User: The target is a 3'-5' exoribonuclease from Flavobacteriaceae.

Target sequence: MNISFDLETLGNTHNAPIVQIGACKFENNGNITSTFSRTVIIEDLDNYNLTPDYSTINWWLKQDSEAIEQVFGEYSIKYSLKHALEDFKKWVGNDEFNIWSHASFDPPVLKNNLKAVGIEPFIHYRLFKDLRTLKELAGNPEVKREGKHHVAIDDAIYQAELISKCFKILNYSDRVSSAF

Starting nanobody, numbered sequentially: QVQLVESGGGSVQAGGSLRLSCAASGYTSDIHVMGWFRQAPGKEREGVAALSTIIKKTYYADSVKGRFTVSLDNAKNTVYLQMNSLKPEDTALYYCAADLIQYENPLPEENYDYWGQGTQVTVSA

Structures and binding outcomes alike come from a computational model that scores predicted interfaces, not from measurement.

The first mutant combines I54M and L100I. Binder I54 in CDR2 rests on target T35, and L100 in CDR3 on target I77 and Y79. What happens?

Advisor: It is far inferior by the score, so the starting design remains the current lead. The model cannot place the mutant reliably, leaving no contacts to show which change is responsible.

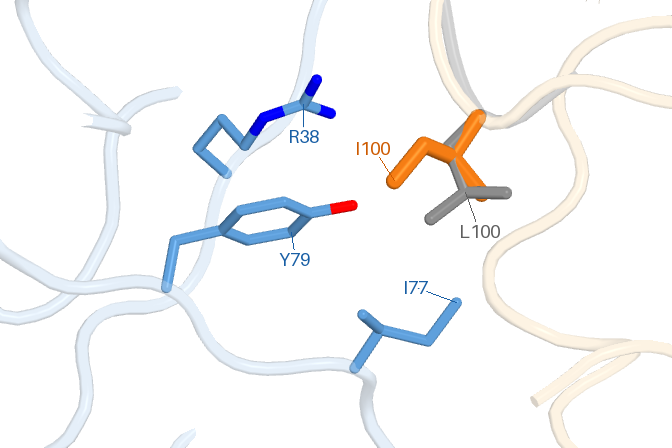
L100I beside target R38, I77 and Y79, with the old side chain gray, the new one orange and target residues blue. Throughout, dashed lines are the polar contacts of just the one model drawn; a bond that most other predictions lack is treated as absent in the text.

User: What about Y27K in CDR1, where the tyrosine lies against target Y75 and I77?

Advisor: The score is about level, and the current lead stays. Lysine keeps both contacts and also meets target S76, hydrogen bonding to its backbone. The aromatic ring seems dispensable.

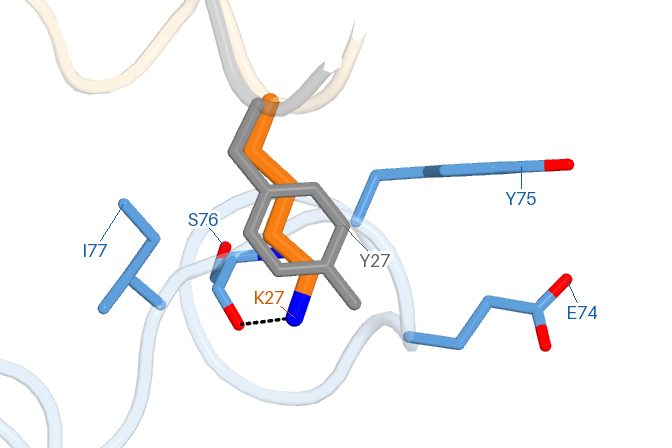
Y27K with target E74, Y75, S76 and I77.

User: Suppose that tyrosine becomes serine, Y27S, along with I31L at a CDR1 position without steady target contact.

Advisor: This mutant is superior by the score and becomes the current lead. S27 hydrogen bonds to the backbone of target Y75 and touches target I77, which binder Y114 now reaches too. L31 still has no steady contact. The loop may settle differently, but neither change can be credited alone.

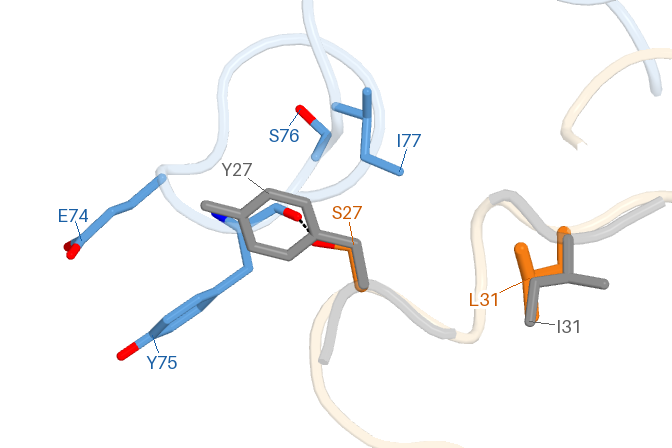
Y27S and I31L near target E74, Y75, S76 and I77.

User: Binder Q102 in CDR3 hydrogen bonds to the backbone of target T33, while its own backbone bonds to target S34 and T35. How does Q102D fare?

Advisor: By the score it is far inferior, and it is dropped. No dependable binding pose emerges. Perhaps a short, charged side chain is poorly tolerated so close to the paired backbones.

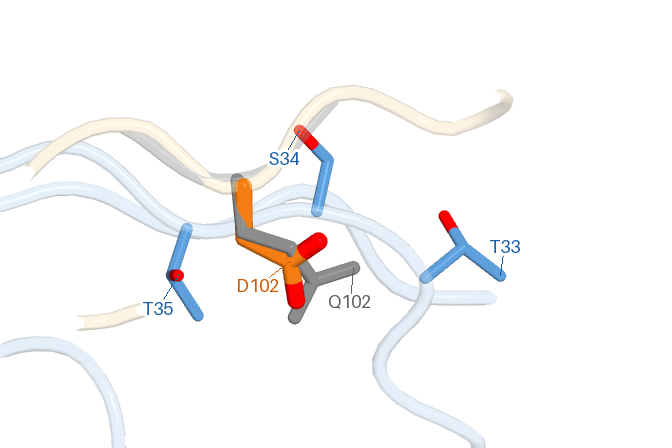
Q102D alongside target T33, S34 and T35.

User: And I55L with L100V? In the current lead, I55 in CDR2 touches target I32, and L100 touches target I77.

Advisor: The pair is far inferior by the score and is not kept. L55 contacts target I32 and T35, and binder D30 and I54 gain contacts, but V100 only grazes its target neighbours. Valine may be too short there, though its effect is not isolated.

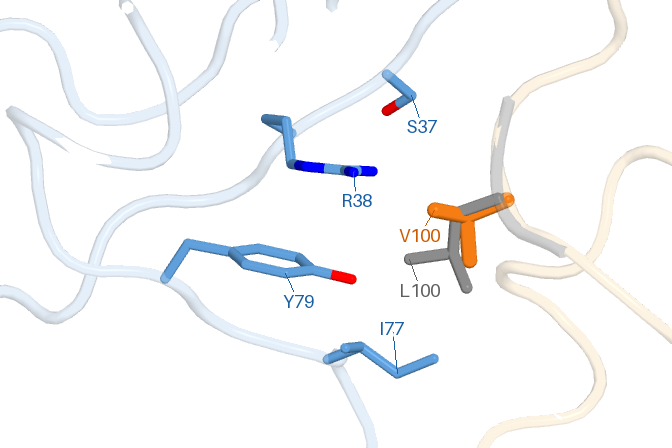
L100V among target S37, R38, I77 and Y79.

User: Take D30F with I101L. D30 in CDR1 touches target S76 and bonds to the backbone of target I77; I101 in CDR3 sits against target F36, R38 and W91.

Advisor: The current lead stays, as this mutant is far inferior by the score. Its placement is uncertain. Losing a hydrogen bond or reshaping the side chain at the aromatic patch could each be responsible.

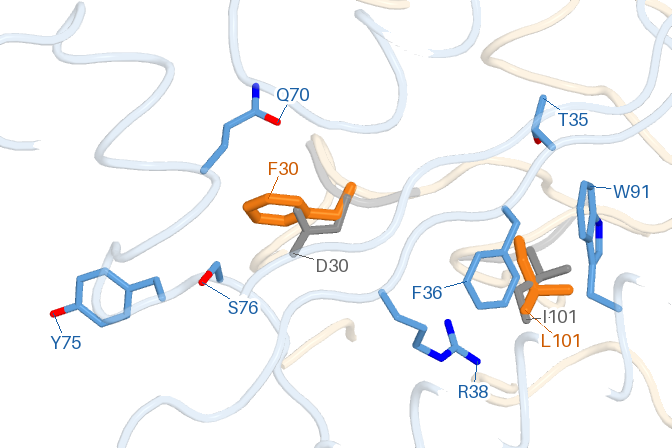
I101L and D30F with target F36, R38, Y75, S76 and W91.

User: What does H32N do? This CDR1 histidine hydrogen bonds to target T35 and nestles against T35, F36, S37 and I153.

Advisor: It makes the design far inferior by the score, so histidine stays. Asparagine preserves the hydrogen bond but loses the packing, which suggests that the ring's broad surface matters.

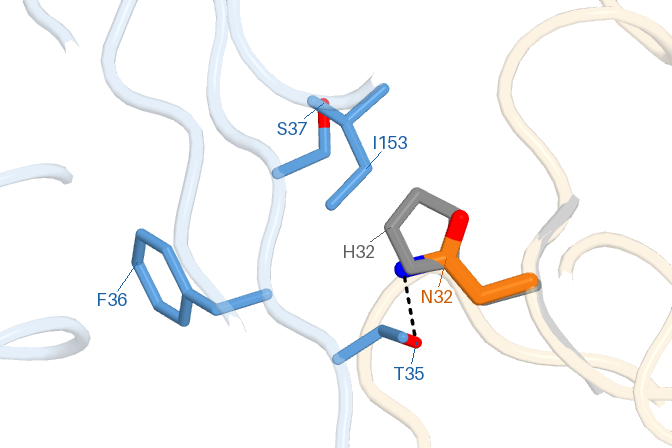
H32N facing target T35, F36, S37 and I153.

User: Binder Y103 in CDR3 leans on target W91. How about Y103F?

Advisor: That is inferior by the score and is set aside. Phenylalanine still meets target W91, so the contacts do not explain the cost of removing the hydroxyl.

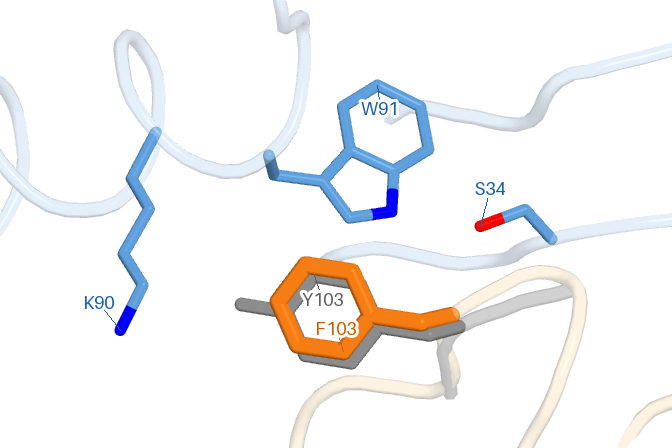
Y103F near target S34, K90 and W91.

User: Consider I54P with I101V, where I54 touches target T35 and I101 touches target F36, R38 and W91.

Advisor: Together they are far inferior by the score, and neither is retained. The model finds no convincing pose. Proline might distort CDR2, or valine might underfill the aromatic patch.

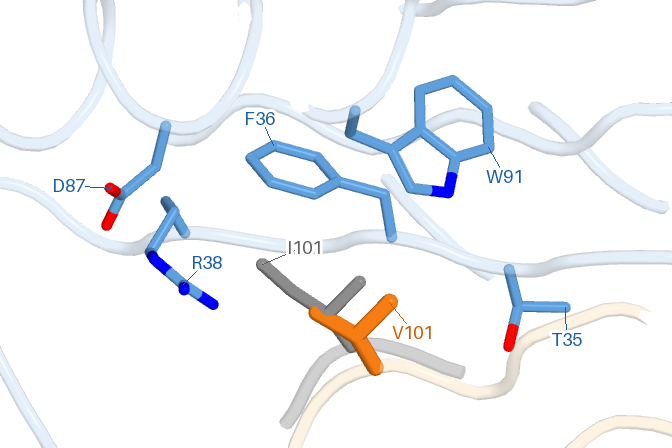
I101V with target T35, F36, R38, D87 and W91.

User: What of L100Q alone, replacing the leucine that rests on target I77?

Advisor: Superior by the score, it becomes the current lead. Q100 still touches target I77, lies against target S37 with a backbone-to-backbone hydrogen bond, and bonds to target R38. Binder D99 gains a salt bridge to that arginine, and binder I101 reaches target D87. Glutamine probably suits this partly polar site by offering both reach and a hydrogen-bonding tip.

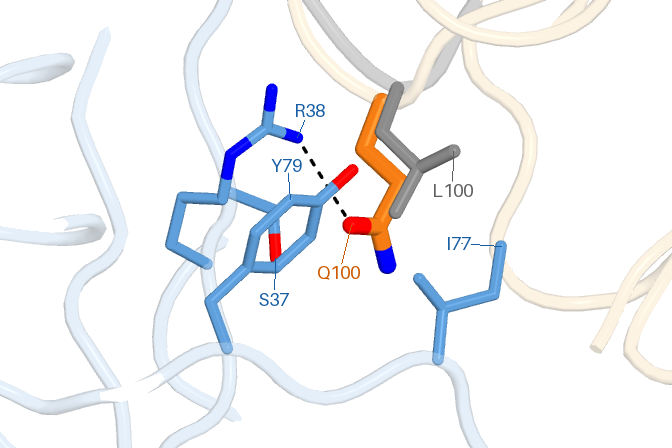
L100Q among target S37, R38, I77 and Y79.

User: On that background, how does Y103S affect the position against target W91?

Advisor: The result is far inferior by the score, and tyrosine stays. Serine leaves target W91 and merely brushes target T33 and S34. Binder Q100 and I101 also lose packing on target S37 and D87, respectively, so the ring may brace the neighbouring loop.

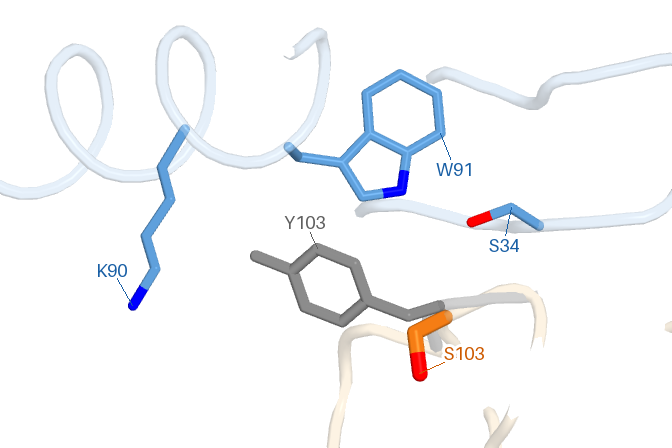
Y103S near target S34, K90 and W91.

User: Binder I55 now touches target I32, T33 and T35. What follows from I55V?

Advisor: The score is essentially unchanged, and the current lead keeps isoleucine. Valine touches only target I32. Binder Q102 gains a hydrogen bond, while S27 and D30 each lose a contact. The extra reach of isoleucine appears to add little.

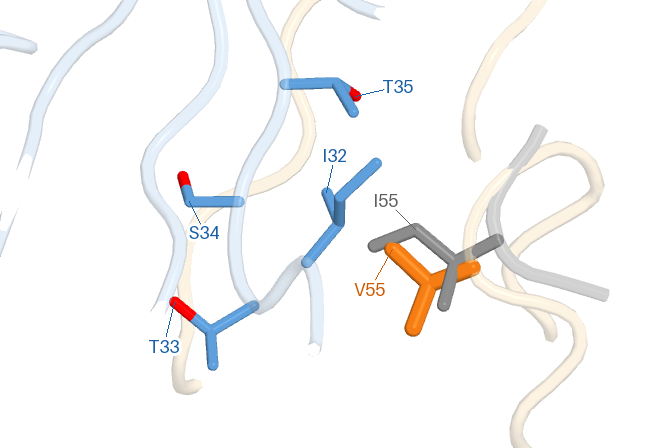
I55V alongside target I32, T33, S34 and T35.

User: And Y103K, putting lysine in place of the ring on target W91?

Advisor: By the score this mutant is far inferior, and it is discarded. Lysine only skims target T33 and S34. Binder I54 gains target I157, but binder I55 loses contacts and D99 loses its salt bridge. A flexible, charged chain seems a poor substitute for a ring against tryptophan.

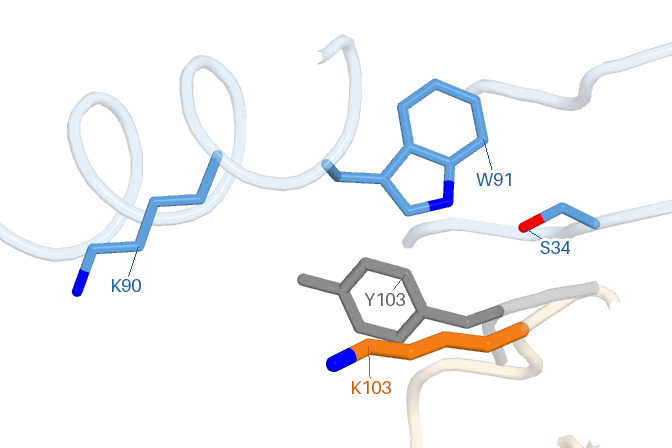
Y103K near target S34, K90 and W91.

User: Binder S27 bonds to the backbone of target Y75 and touches target S76 and I77. What happens with S27F?

Advisor: It is superior by the score and takes over as the current lead. F27 touches only target I77, but binder T28 now contacts target E69 and hydrogen bonds to it and to the backbone of target Y75. Binder D30 and Q100 each lose a hydrogen bond. The benefit may come from repositioning CDR1 more than from the ring's own contact.

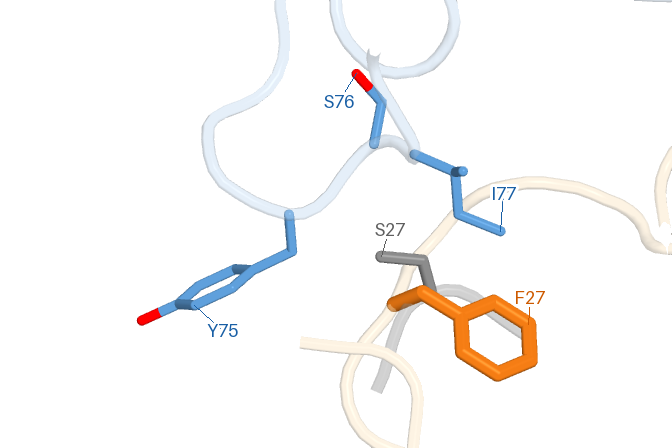
S27F with target Y75, S76 and I77.

User: How about F27Y with Q102L? F27 rests on target I77, and the Q102 backbone bonds to target S34 and T35.

Advisor: This pair is inferior by the score and is not carried forward. L102 keeps both bonds. Y27 shifts to target Q70, Y75 and S76, and binder T28 loses its hold on target E69 and Y75. That loss may outweigh new contacts from binder I54, Q100 and E104, though either change could contribute.

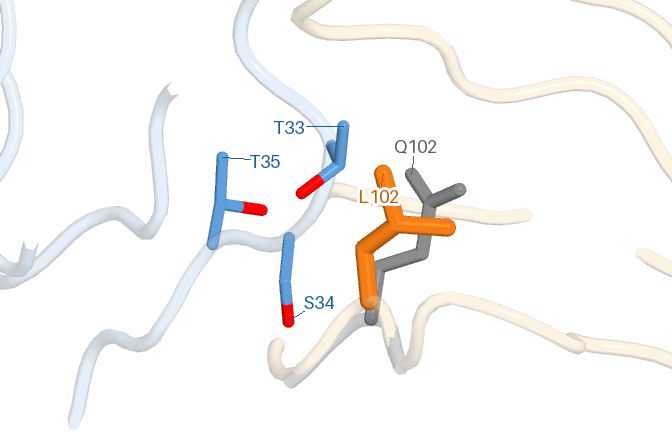
Q102L alongside target T33, S34 and T35.

User: What about G26Y with Q102I? G26 in CDR1 scarcely reaches target Y75, and Q102 has those same backbone bonds.

Advisor: The mutant is far inferior by the score, leaving the current lead in place. Y26 lies against target Y75, while I102 keeps only the bond to target T35. Binder S29 and D30 gain contacts, but F27 loses target I77 and T28 loses target E69. Replacing flexible glycine or branching next to the paired backbone might each disturb the fit.

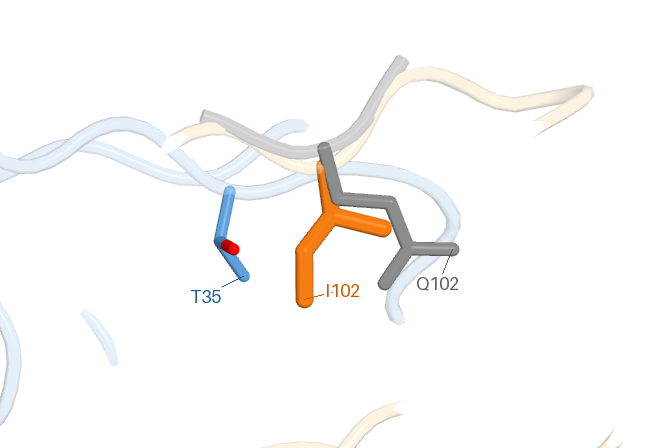
Q102I beside target T35.

User: And L31P with D113T? L31 grazes target I77. D113 in CDR3 forms a salt bridge with target R38 and a hydrogen bond with target Y79, near the like-charged target D87.

Advisor: It is inferior by the score, so both are dropped. P31 has no steady contact, T113 hardly reaches target R38 or Y79, and binder T28 and S29 lose hydrogen bonds. The lost salt bridge may outweigh any relief of repulsion, and proline may also bend CDR1.

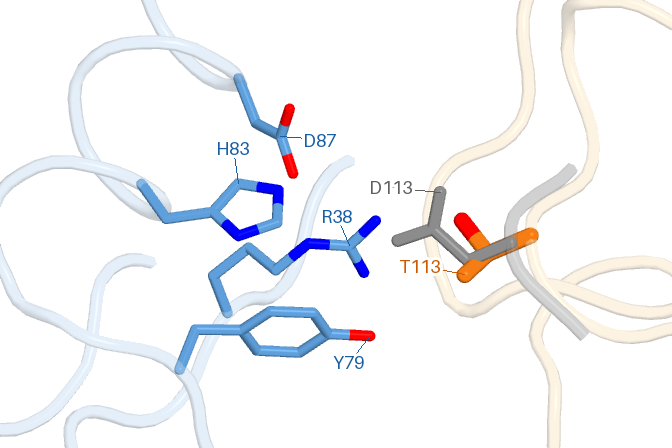
D113T with target R38, Y79, H83 and D87.

User: Which design comes out best overall?

Advisor: The lead carrying Y27F, I31L and L100Q, which is far superior to the start by the score and has a confidently predicted interface.

Its sequence is: QVQLVESGGGSVQAGGSLRLSCAASGFTSDLHVMGWFRQAPGKEREGVAALSTIIKKTYYADSVKGRFTVSLDNAKNTVYLQMNSLKPEDTALYYCAADQIQYENPLPEENYDYWGQGTQVTVSA

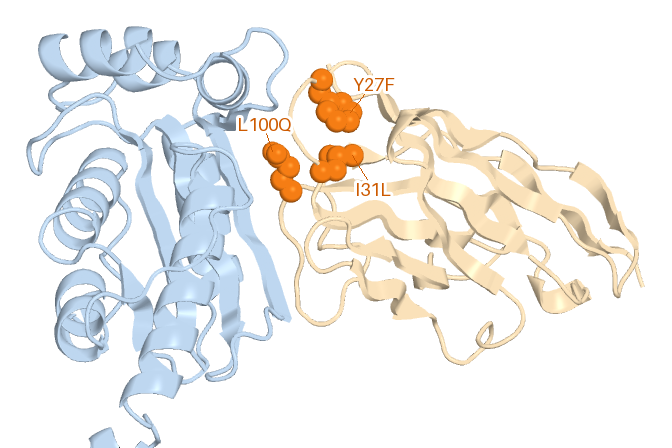
The whole final complex, with the target pale blue, the binder pale orange and side chains that differ from the start as orange spheres.

User: What does this target want from a binder?

Advisor: The predictions favor a CDR3 that pairs its backbone with the target strand from S34 to S37, through binder Q100 and Q102. Glutamine is preferred to leucine at 100. Binder I101 and Y103 cover the aromatic patch around target W91, with tyrosine ahead of phenylalanine at 103. The binder's H32 ring packs against the strand, and its acidic D99 and D113 pair with target R38.

In CDR1, the favored arrangement has F27 on target I77 and T28 bonding to target E69 and Y75, although position 27 accepts varied side chains. At binder position 55, either isoleucine or valine serves against target I32.

The predictions argue against asparagine at binder position 32, aspartate at 102, and serine or lysine at 103. Prolines at 31 or 54, beta-branched residues at 100 or 102, and replacements of G26, D30, I101 or D113 also warrant caution, but they appear only in paired changes, so their individual costs are unknown.